Variants of a minibinder against ribonuclease VapC

The target was ribonuclease VapC from Actinomycetes, with this sequence: MLVLDTSGAFAAIDRAAEDHGAARRILEAEKGPILLSPFVLAELDYLLLTRIGLRAETDYLREVTYGTYDLVPMARQEIVEATDVILRYADMKVGLADASIAVLAARYETTRVLTLDQRHFRAMKPLWGDAFTVLPADLN

The starting binder had this sequence: SVAELSAELLRQFFFAWYRLRDEHPGSPASDEETDTFKDGFYREIDRLVAAGASAEEMRAASEQLIRELRRLIV

Predicted starting complex, target first:
Amino acid sequence: MLVLDTSGAFAAIDRAAEDHGAARRILEAEKGPILLSPFVLAELDYLLLTRIGLRAETDYLREVTYGTYDLVPMARQEIVEATDVILRYADMKVGLADASIAVLAARYETTRVLTLDQRHFRAMKPLWGDAFTVLPADLN
Amino acid sequence: SVAELSAELLRQFFFAWYRLRDEHPGSPASDEETDTFKDGFYREIDRLVAAGASAEEMRAASEQLIRELRRLIV
Repeated sequence: MLVLDTSGAFAAIDRAAEDHGAARRILEAEKGPILLSPFVLAELDYLLLTRIGLRAETDYLREVTYGTYDLVPMARQEIVEATDVILRYADMKVGLADASIAVLAARYETTRVLTLDQRHFRAMKPLWGDAFTVLPADLN
Repeated sequence: SVAELSAELLRQFFFAWYRLRDEHPGSPASDEETDTFKDGFYREIDRLVAAGASAEEMRAASEQLIRELRRLIV
């Protein structure tokens, strides 16, 4: 299982990104479900529209609707849990999207995150497991 | 299920689409041409689902469309 963060998913789409090839390799190697938070989708949607264009944005939304990524519903209970994460890491200014990744990772019992944000995901203790596996950086 | 198969075939197509474009930056195909091809893939999968196509028919169509994509880009 793999959880998507905005920066890692965007790098996998943007051919100009330095980490594009590494991000693509992580996605293409994943055998299990690829988990997507609705809050990460909202951030990614904005970046795709504003930095690449409408076509890239709507193509990605179509990939989501066809089930390429598992868009996981998040309701009141998940927001309670995400708020606890935000408050625990208030000095790092962890936002809702990053907090939702921690909630999803724990719910599906994985620590594997596709992200370029090593600072946050190395400092944040996951709710399940010992430490996040920060991909692609942790790939040897 | 048909939904699971459609998701699998679309994942395979998108991985081929990204890989071929990344490996062939000098491709004679424009971004608009490859995007138009992607739209055709969506329509064909939707058509096959609506027509009650078998899993074998859907896989064969996807494989053929990926070969045509390669021919466009390479």

All structures and effects on binding described here were computed, and none was measured experimentally.

1. The mutation K to R at position 38, in the binder's second helix, was predicted to be neutral. Arginine preserved the salt bridge to target D59 but lay near the target's positively charged R55 and R62, and the binder shifted on the surface. The starting design remained the template, the best design so far and the basis for the next.

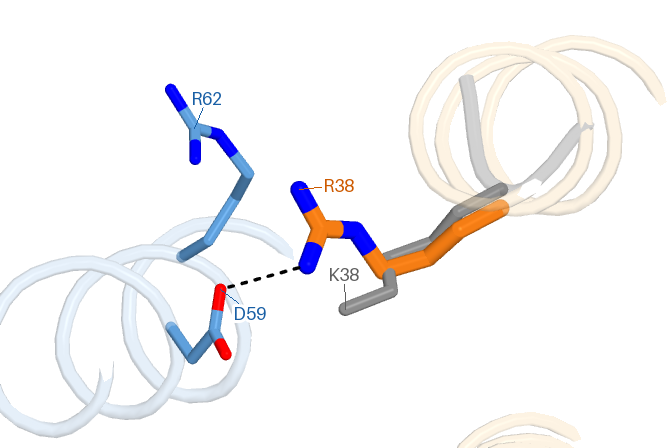
K to R at position 38, with the old binder laid onto the new pose, the old side chain gray, the new one orange and target D59 and R62 blue. Dashes in these pictures mark polar contacts in a single prediction; a bond that most other predictions lack is treated as absent in the text.

2. L to I at position 10, in the first helix, performed on a par with the template in silico and was not kept. Both hydrophobic side chains rested against target Y66, which appeared indifferent to their branching.

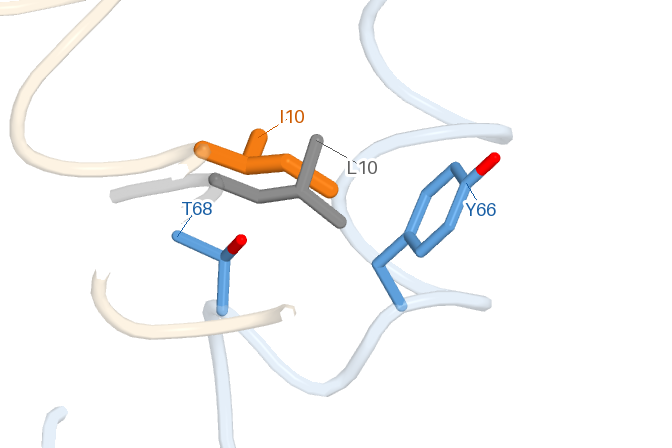
L to I at position 10, with target Y66 and T68.

3. With F to S at position 14, in the first helix, the design far outperformed the template in silico and replaced it. Phenylalanine had pressed against target E63, whereas serine hydrogen-bonded to it. Binder K38 also gained a salt bridge to E63, although binder Y18 lost its hydrogen bond there. A small hydroxyl probably suited the carboxylate better than a nonpolar ring, and may have left room for the lysine.

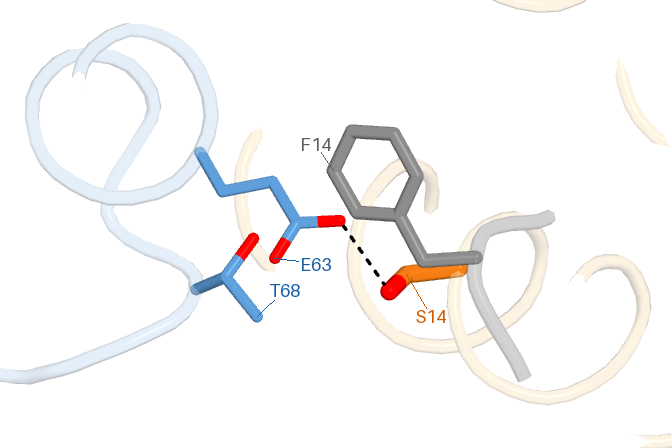
F to S at position 14, with target E63 and T68.

4. K to M at position 38 made the design less likely to bind, by the model. Lysine had formed salt bridges with target D59 and E63, while methionine found no lasting partner. This acidic patch seemed to call for a positive charge, consistent with the earlier tolerance of arginine. Lysine stayed.

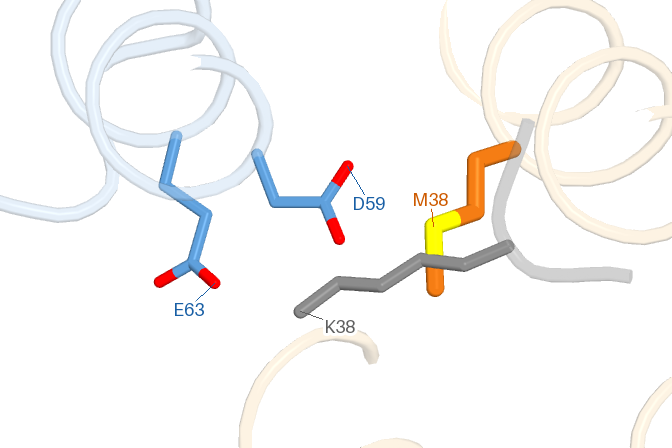
K to M at position 38, with target D59 and E63.

5. F to R at position 15, in the first helix, was predicted to be strongly deleterious and was discarded. The ring had lain against target L27 and E28. Arginine still touched E28 and hydrogen-bonded to its backbone, but no longer met L27. Binder R11 also lost its contact with target I34 and its bonds to the backbone of E30 and G32, so the cost may have extended beyond the mutated residue.

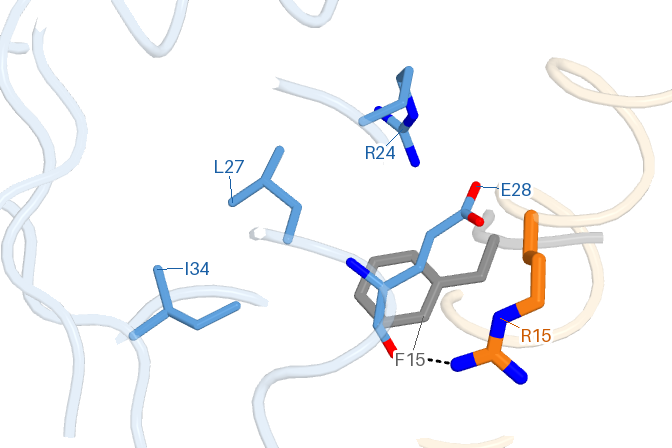
F to R at position 15, with target R24, L27, E28 and I34.

6. D to Y at position 35, in the second helix, was predicted to be strongly beneficial, and this design became the template. Aspartate had formed a salt bridge with target R55, whereas tyrosine lay across R55, A56 and D59. Broader coverage of this target helix plausibly outweighed the loss of the ion pair and of contacts elsewhere, including binder R11 with target I34 and binder F15 with target L27.

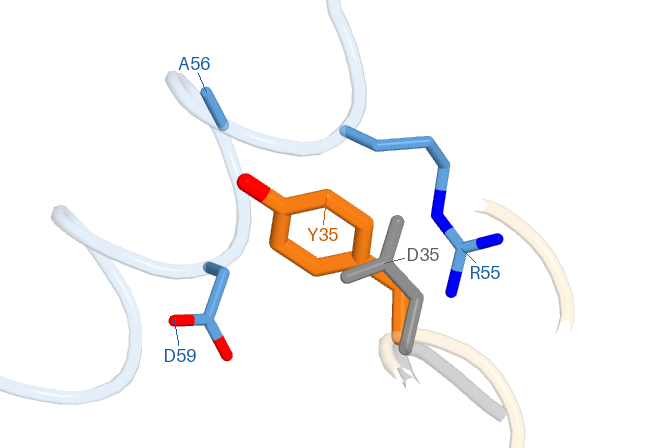
D to Y at position 35, with target R55, A56 and D59.

7. On the new template, L to I at position 10 left the design about as likely to bind, by the model. Leucine had touched target E63 and Y66, and isoleucine reached only Y66, suggesting that the contact with E63 added little. The template was unchanged.

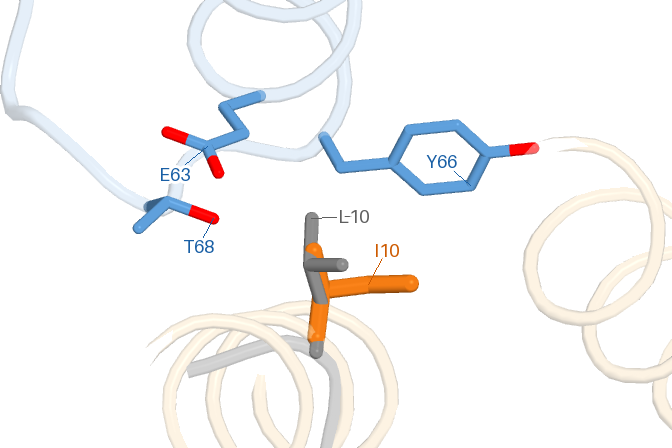
L to I at position 10, with target E63, Y66 and T68.

8. Y to F at position 18, in the first helix, was predicted to be neutral and was not adopted. Phenylalanine maintained the contact with target R24 and added one with I13. The tyrosine hydroxyl therefore seemed dispensable in this template.

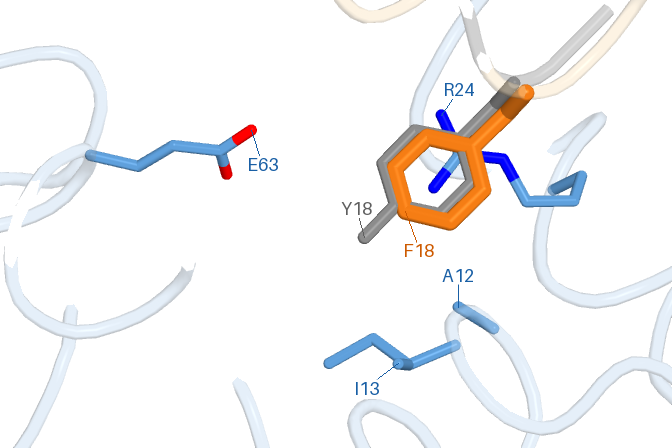
Y to F at position 18, with target A12, I13, R24 and E63.

9. F to R at position 15, now made alongside binder Y35, roughly matched the template in silico and was not retained. Arginine again touched target E28 and bonded to its backbone. This template already lacked the contacts with target L27 and I34 that design 5 had lost, which may explain why the same mutation fared so differently.

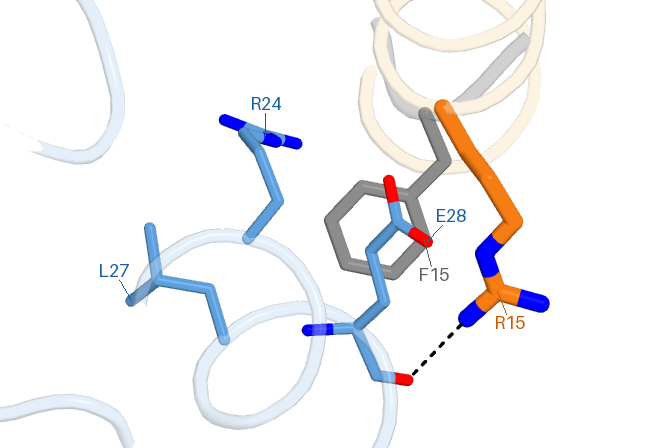
F to R at position 15, with target R24, L27 and E28.

10. The design with Y to E at position 35 underperformed by a wide margin in silico, so tyrosine stayed. Glutamate formed a salt bridge with target R62, but gave up the ring's contacts with R55, A56 and D59 and brought a negative charge near D59. Lost packing and repulsion could both have contributed.

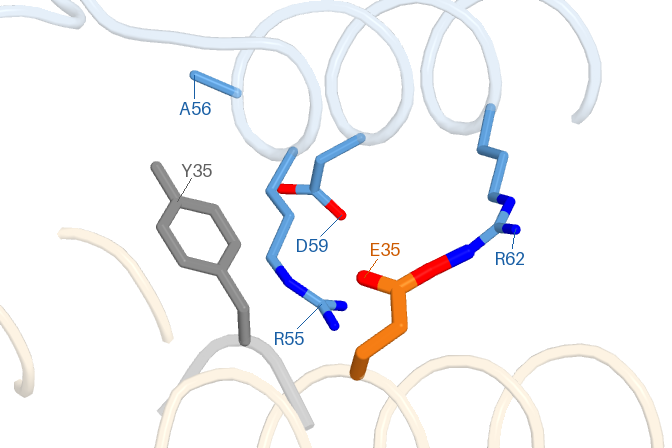
Y to E at position 35, with target R55, A56, D59 and R62.

11. Together, R to Q at position 11 and Y to H at position 18 were predicted to be neutral. Glutamine stayed against target T68 but lacked arginine's hydrogen bond to the backbone of target E30. Histidine, like tyrosine, leaned on target R24. Neither of these first-helix mutations was carried forward.

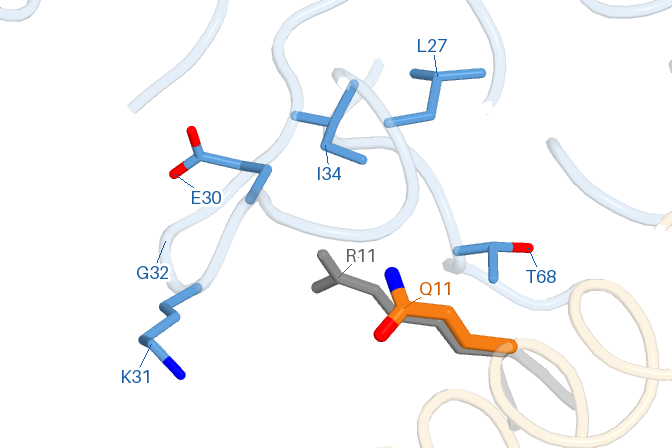
R to Q at position 11, with target L27, E30, K31, G32, I34 and T68.

12. By the model, Y to P at position 35 made binding far less likely, and the design was dropped. Proline only grazed target R55, leaving A56 and D59 without the ring, and binder E32 lost its salt bridge to R55. Proline lacks a backbone amide hydrogen and may also have unsettled the helix.

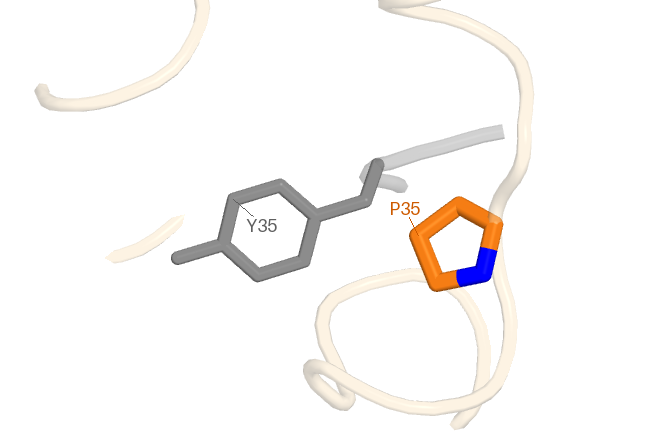
Y to P at position 35, with the old binder laid onto the new pose.

13. R to M at position 19, in the first helix, made no appreciable difference in silico. Arginine had only brushed target E28 in this template, so little was apparently lost when methionine made no consistent contact. Arginine remained.

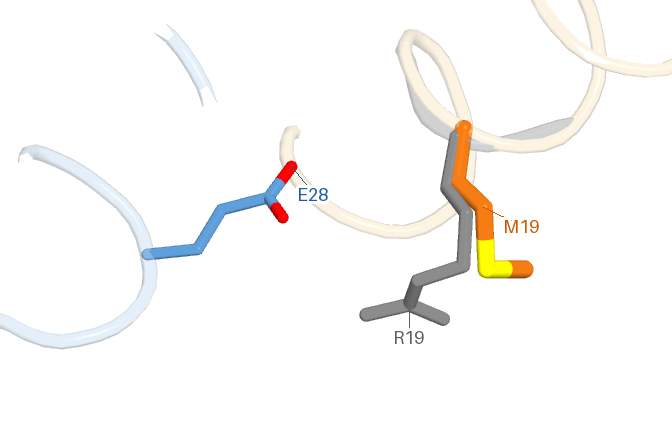
R to M at position 19, with target E28.

14. Combining E to I at position 32 with D to M at position 46, both in the second helix, was predicted to be deleterious, and neither was kept. Isoleucine scarcely reached target R55, which had formed a salt bridge with the glutamate. Methionine still met target Y66, but without aspartate's hydrogen bond. Either polar loss could have been responsible, since the mutations were not tested separately.

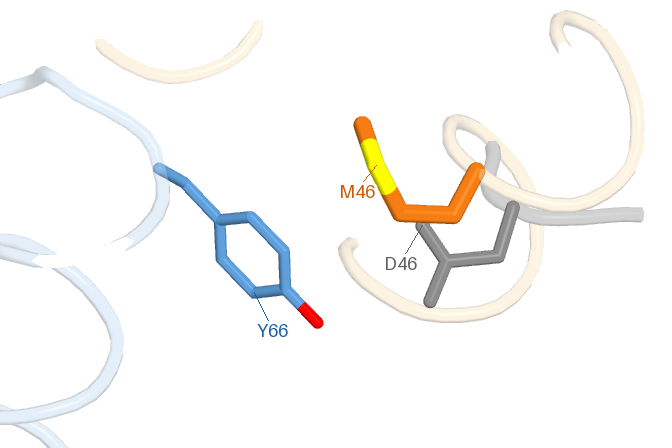
D to M at position 46, with target Y66.

15. The design carrying L to S at position 10 and R to Q at position 11 outperformed the template in silico and took its place. Serine kept leucine's contact with target Y66 but not with E63. Glutamine stayed against target T68 and bonded to its backbone, whereas arginine had bonded to that of E30. Binder F15, Y18 and D22 also settled against target L27, I13 and H20, respectively. The first helix may thus have fitted more closely, though neither mutation could be credited alone.

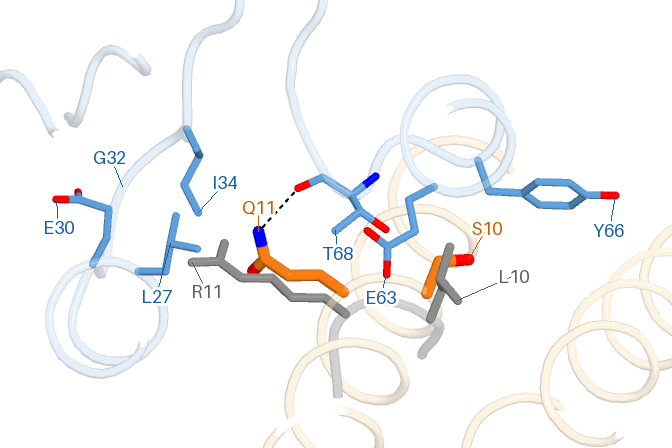
L to S at position 10 and R to Q at position 11, with target L27, E30, G32, I34, E63, Y66 and T68.

16. D to P at position 31, near the start of the second helix, was predicted to be neutral and was not adopted. Aspartate's salt bridge to target R15 vanished, and proline made no stable contact. Binder R21 gained contacts with target I13 and R15, perhaps in compensation.

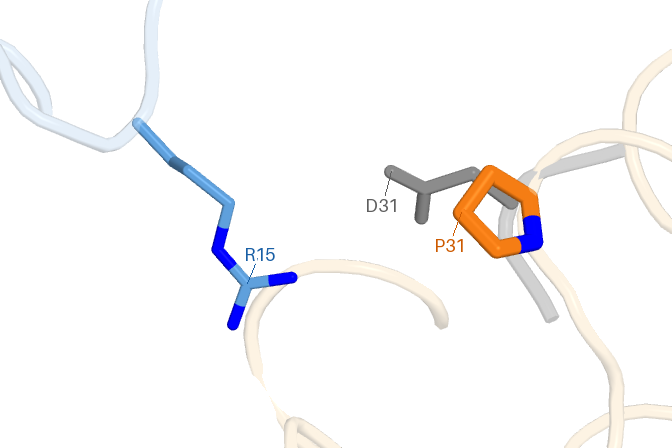
D to P at position 31, with target R15.

Design 15 was the best overall, with a confidently modelled interface, and it far outperformed the starting binder in silico. It combined L to S at position 10, R to Q at position 11, F to S at position 14 and D to Y at position 35.

Its sequence was: SVAELSAELSQQFSFAWYRLRDEHPGSPASDEETYTFKDGFYREIDRLVAAGASAEEMRAASEQLIRELRRLIV

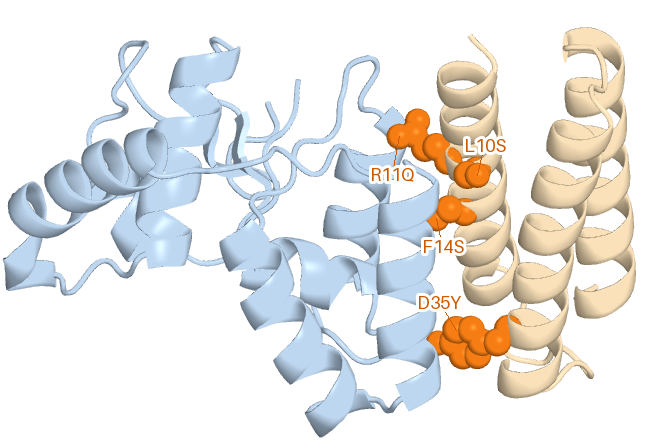
The whole final complex, with the target pale blue, the binder pale orange and side chains that differ from the start as orange spheres.

For this target, the predictions most clearly favored a small hydrogen-bonding residue at binder position 14, facing target E63, and an aromatic ring at position 35, covering target R55, A56 and D59. They also favored a positive charge at binder position 38, beside target D59 and E63. Two binder pairs were preferred as units: S10 and Q11 against target Y66 and T68, and the acidic E32 and D46 against target R55 and Y66. Phenylalanine was the safer choice at binder position 15, particularly when it reached target L27, while position 18 accepted other rings and positions 19 and 31 tolerated losing their charge.

The predictions argued against a bulky nonpolar residue at binder position 14, an acid or proline at 35, a hydrophobic residue at 38, and hydrophobic residues at 32 and 46 together. Arginine at binder position 15 was a risk whose predicted cost depended on the rest of the interface.